Student: How can an antibody grip a surface that mixes exposed carboxylates with aromatic and aliphatic side chains?

Tutor: It has to cover the greasy patches without stranding charges away from water or a partner. Our target is a DUF2171 domain-containing protein from a Nitrososphaerota archaeon, possibly just one domain of it. All structures and binding changes here are computed, with no measurement to confirm them.

Student: The target sequence is: MNHISHEQYHKLGPNPKKEARGINDYDLGEVHEVEPDIVVTKKGVLDKGKFYLPKSLVNRFDGDKVLFSISKEDAEFYRKD

The starting antibody Fv is: VH: QVQLLESGAVLARPGTSVKISCKASGFTFTSSIIHWVKQRPGQGLEWIGGNLPSIDISMYDPKFQGRVTITADTSTSTVFMELSSLRSEDTAVYYCARLDIVTSSYWGQGTLVTVSS VL: DIQMTQSPSSLSASVGDRVTITCKASQDIYGGVSWYQQKPEKAPKSLIYYTDSLEDGVPSRFSGSGSGTDYTLTISSLQPEDFATYYCLQYGFRSLTFGGGTKVEIK

Tutor: H: and L: mark its heavy and light chains, each numbered sequentially, and unprefixed residues belong to the target. Each round is compared with the baseline, the best design so far.

Student: What happens with H:V102M and L:Y50F together?

Tutor: The pair is predicted to diminish binding. H:V102 in CDR-H3 rests against Y9, while L:Y50 in CDR-L2 touches H3 and hydrogen-bonds to the V58 backbone. Phenylalanine lacks that hydroxyl, but the variant has no reliable pose, and this round cannot separate the two substitutions.

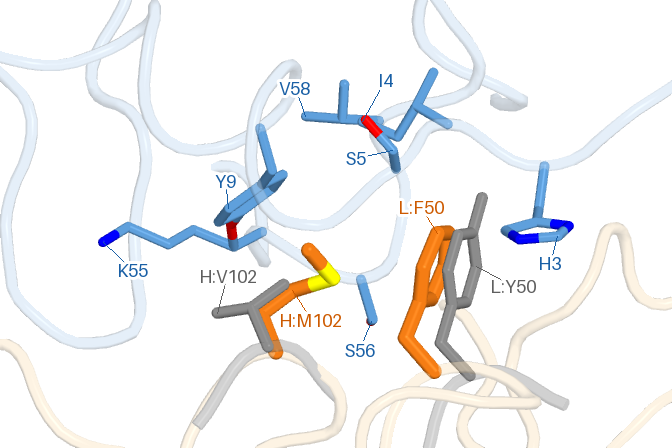
H:V102M and L:Y50F near H3, Y9 and V58, with old side chains gray, new ones orange and target residues blue. Throughout, dashed lines are the polar contacts of just the one model drawn; the text goes by what most predictions agree on, which may be fewer bonds.

Student: What about H:S31G in CDR-H1?

Tutor: That is predicted to boost binding, and it becomes the baseline. Serine lies against E35 and I38, whereas glycine makes a backbone-to-backbone hydrogen bond with D37. H:I33 also reaches D37, and H:S54 bonds to E35. Removing the side chain probably lets the loop settle closer.

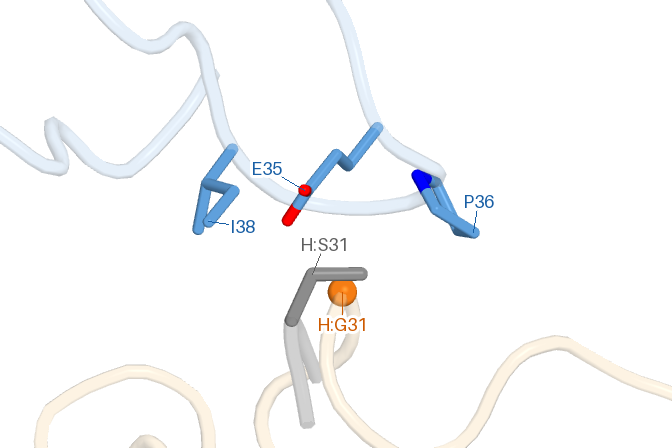
H:S31G beside E35, P36 and I38.

Student: And H:V102I?

Tutor: Predicted binding is essentially unchanged, so valine stays. Both residues make a backbone hydrogen bond to H6 and touch Y9. Isoleucine trades contact with K55 for packing against H6, apparently an even exchange.

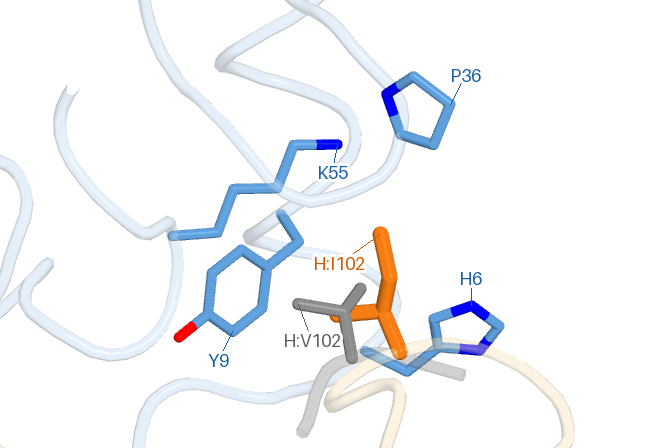
H:V102I among H6, Y9 and K55.

Student: How does H:I55K fare in CDR-H2?

Tutor: It is expected to be a much weaker binder. Isoleucine nestles against Y52, Y78 and K80, and with lysine no dependable pose emerges. A positive charge plausibly suits neither the aromatic patch nor the neighboring K80.

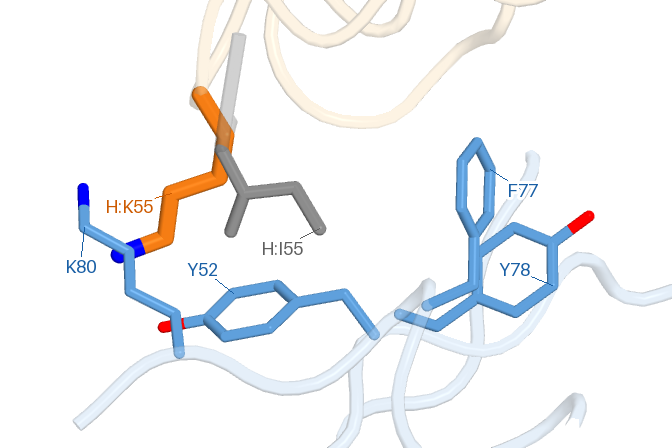
H:I55K laid onto the earlier design's pose, near Y52, Y78 and K80.

Student: What does L:Y50S do?

Tutor: It leaves predicted binding about level, and the baseline stands. Tyrosine's packing on H3 and I4 gives way to a serine hydrogen bond with the I4 backbone, while H:S54 loses its bond to E35. The ring seems dispensable, perhaps because the new bond compensates.

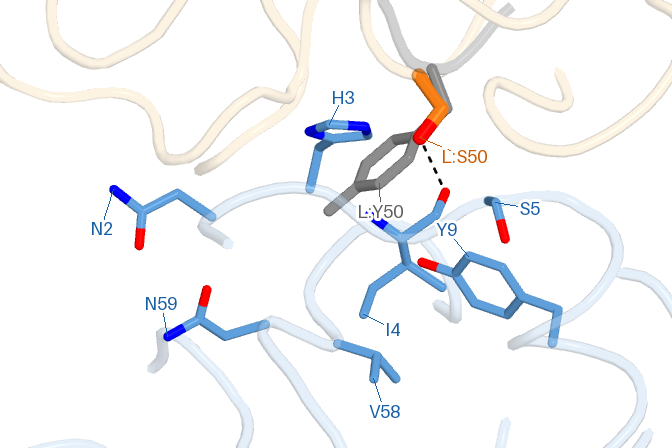
L:Y50S near H3, I4 and V58.

Student: And H:S54K, in CDR-H2?

Tutor: This is expected to be a stronger binder, and we carry it forward. Serine hydrogen-bonds to E35 and touches Y52. Lysine lies along both and forms a salt bridge with E35, so its hydrocarbon stem and charged tip each appear to find a partner.

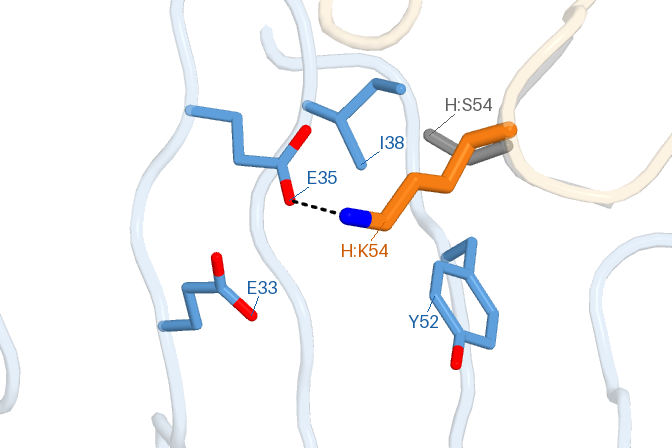
H:S54K with E33, E35 and Y52.

Student: What comes of H:I33N in CDR-H1?

Tutor: It is predicted to diminish binding sharply. Isoleucine contacts D37, I38 and P54, and its backbone bonds to D37. The asparagine variant cannot be placed with confidence; a polar amide is probably a poor replacement against I38 and P54.

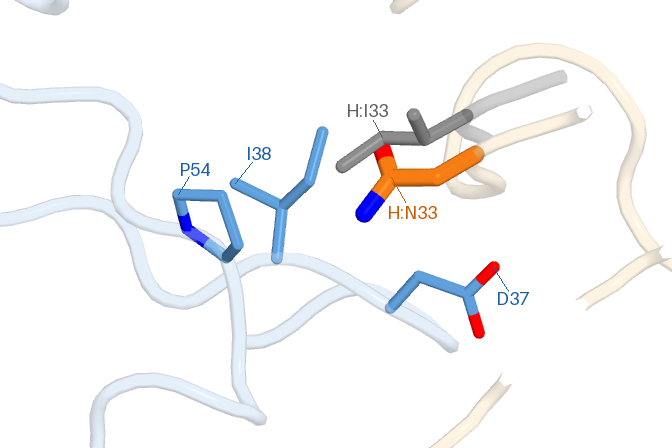
H:I33N beside D37, I38 and P54.

Student: Suppose H:S32Y is combined with L:R94K.

Tutor: We expect a weaker binder. Tyrosine meets P36 and D37, where serine only grazes the target. In CDR-L3, however, arginine's contacts with D74, F77 and Y78 dwindle to lysine brushing Y78. H:R98 also loses its salt bridge with D37. Either substitution could be responsible.

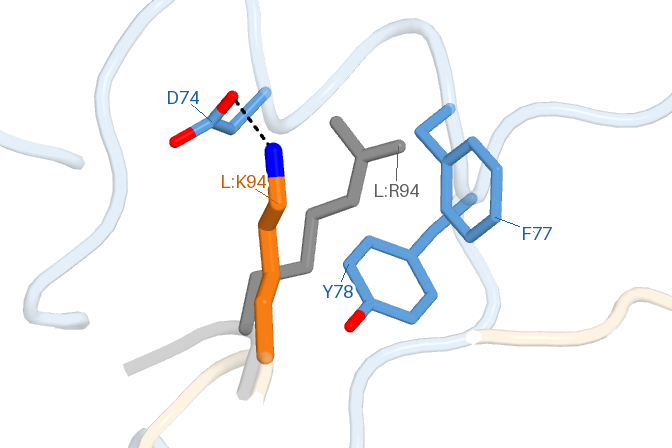
L:R94K near D74, F77 and Y78.

Student: What about H:I57L in CDR-H2?

Tutor: Leucine is predicted to boost binding and joins the baseline. Both isomers sit against F77 and Y78, so the local contacts don't explain it. Elsewhere, H:K54 adds a salt bridge with E33 and the L:F93 backbone bonds to Y78, while H:L52 and H:I55 lose touch with Y78. The different branching may shift how the Fv sits.

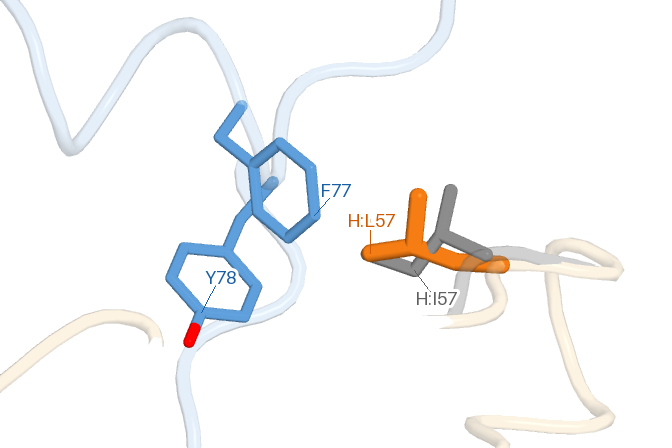
H:I57L against F77 and Y78.

Student: How does H:I33V compare?

Tutor: It is expected to be a far weaker binder. Valine retains the backbone bond to D37 but loses the packing on I38 and P54. Together with the asparagine result, this suggests the position needs both hydrophobicity and isoleucine's reach.

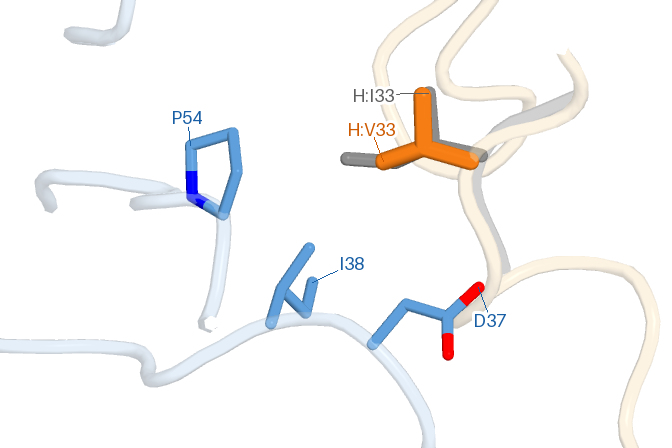
H:I33V with D37, I38 and P54.

Student: And L:R94Y?

Tutor: That substitution is predicted to diminish binding. Arginine lies against D74 and F77, whereas tyrosine moves over to P54 and L57. Other light-chain contacts appear, but H:T28 leaves P36, H:M59 leaves F77, and L:F93 loses its bond to Y78. The ring seems to disturb the wider fit.

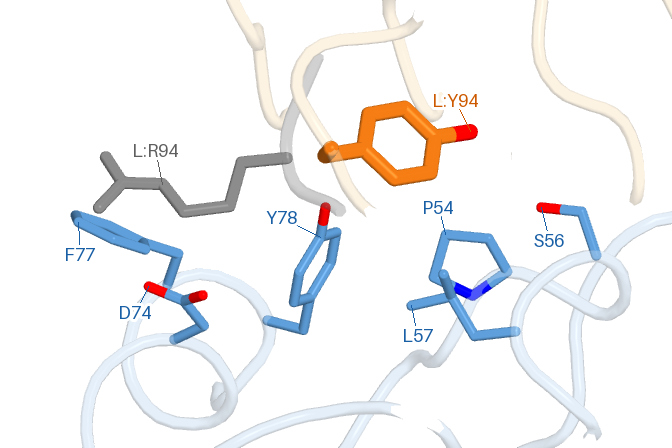
L:R94Y among P54, L57, D74 and F77.

Student: What if H:S58R comes with L:R94I?

Tutor: The combination is expected to be a weaker binder. In CDR-H2, serine skims F77, and its arginine replacement finds no lasting partner. Isoleucine covers D74, F77 and Y78 but offers D74 no opposite charge, and L:F93 again loses its backbone bond. We cannot assign the decline to either substitution alone.

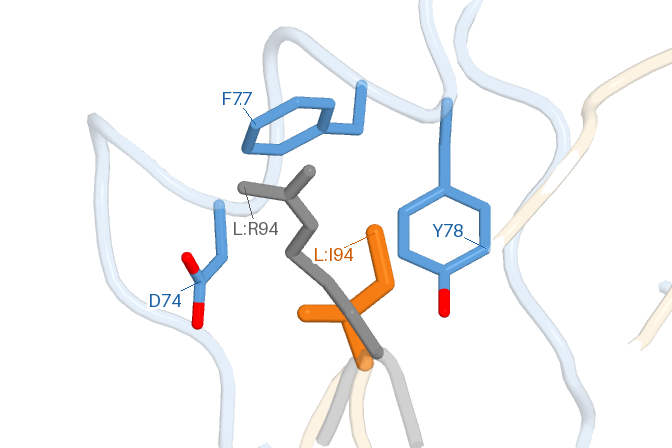
L:R94I beside D74, F77 and Y78.

Student: What does H:V102M do by itself?

Tutor: It is predicted to diminish binding. Methionine keeps valine's contact with Y9 but drops K55. Isoleucine also drops K55 without a predicted penalty, so that loss is an incomplete explanation. This spot may prefer a compact, beta-branched side chain to a flexible one.

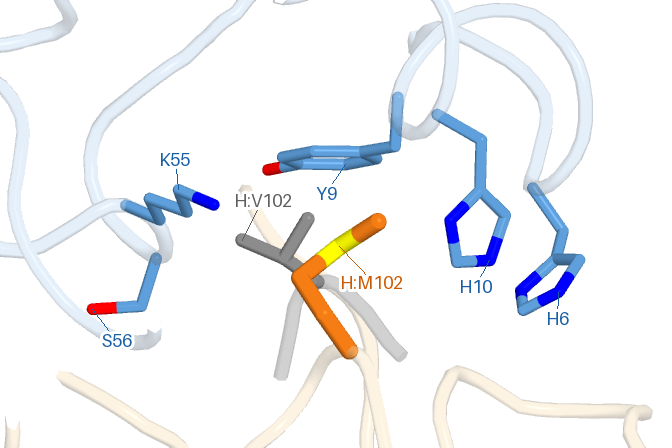
H:V102M near H6, Y9 and K55.

Student: And H:R98K in CDR-H3?

Tutor: Lysine is expected to give a weaker binder. Both residues form a salt bridge with D37, so the contacts leave this unexplained. Arginine's broad guanidinium group may hold the carboxylate in a better geometry.

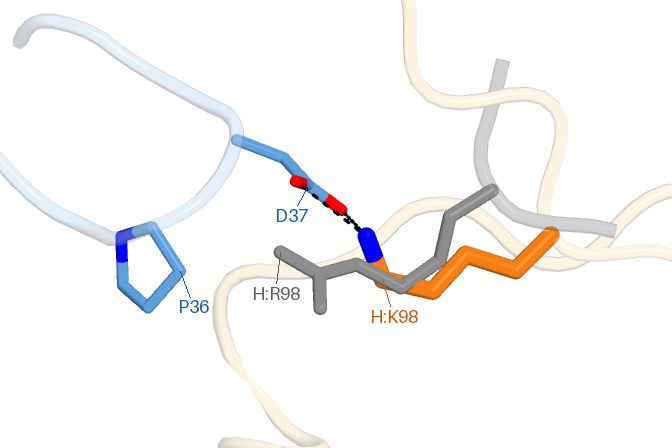
H:R98K beside P36 and D37.

Student: What happens with H:G31S and H:K54S together?

Tutor: Restoring both serines is predicted to diminish binding greatly, and no reliable pose remains. In the baseline, glycine bonds to the D37 backbone and lysine pairs with E33 and E35. The result agrees with their separate earlier gains, though it doesn't reveal each one's share.

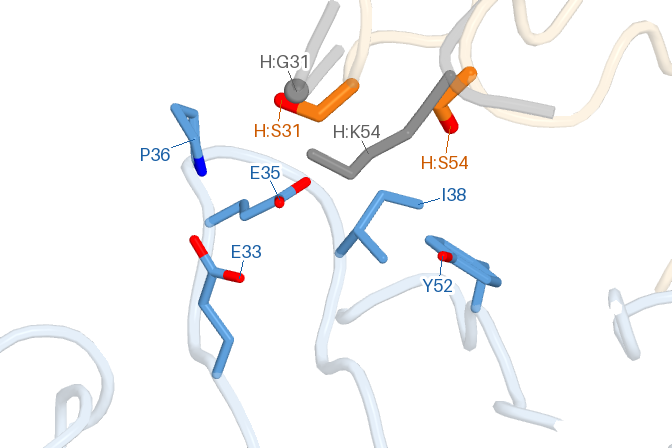
H:G31S and H:K54S near E33, E35, I38 and Y52.

Student: What about H:T28S with L:F93V?

Tutor: These are predicted to boost binding, and both are kept. In CDR-H1, serine touches P36 just as threonine does. In CDR-L3, valine preserves the backbone bond to Y78 and adds packing on I70 and D74. H:D100 also no longer sits close to the like-charged D37. Valine may fit more snugly, but neither substitution is tested alone.

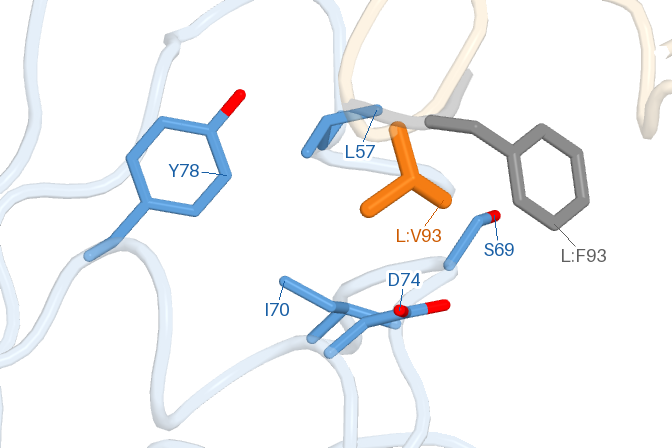
L:F93V among I70, D74 and Y78.

Student: Which design comes out best overall?

Tutor: This one, carrying H:T28S, H:S31G, H:S54K, H:I57L and L:F93V. It is expected to be a much stronger binder than the start, with a confidently modelled interface.

Its sequence is: VH: QVQLLESGAVLARPGTSVKISCKASGFSFTGSIIHWVKQRPGQGLEWIGGNLPKIDLSMYDPKFQGRVTITADTSTSTVFMELSSLRSEDTAVYYCARLDIVTSSYWGQGTLVTVSS VL: DIQMTQSPSSLSASVGDRVTITCKASQDIYGGVSWYQQKPEKAPKSLIYYTDSLEDGVPSRFSGSGSGTDYTLTISSLQPEDFATYYCLQYGVRSLTFGGGTKVEIK

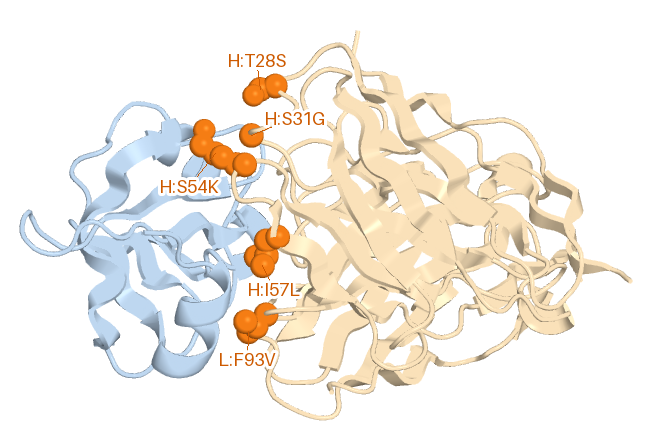
The whole final complex, with the target pale blue, the binder pale orange and side chains that differ from the start as orange spheres.

Student: So what does this target want from a binder?

Tutor: Along the acidic stretch, the predictions favor H:G31 for a backbone bond to D37, H:K54 for E33 and E35, and H:R98 for the D37 carboxylate. They favor well-fitted aliphatic residues on the greasy patches: H:I33 against I38 and P54, H:I55 and H:L57 around Y52, F77 and Y78, and valine or isoleucine at H:102 against Y9. On the light chain, they favor L:R94 beside D74 and F77 and, more tentatively, L:V93 against I70, while L:50 accepts tyrosine or serine.

They argue against shortening H:I33 or making it polar, putting lysine at H:55 or methionine at H:102, and assuming that lysine can stand in for arginine.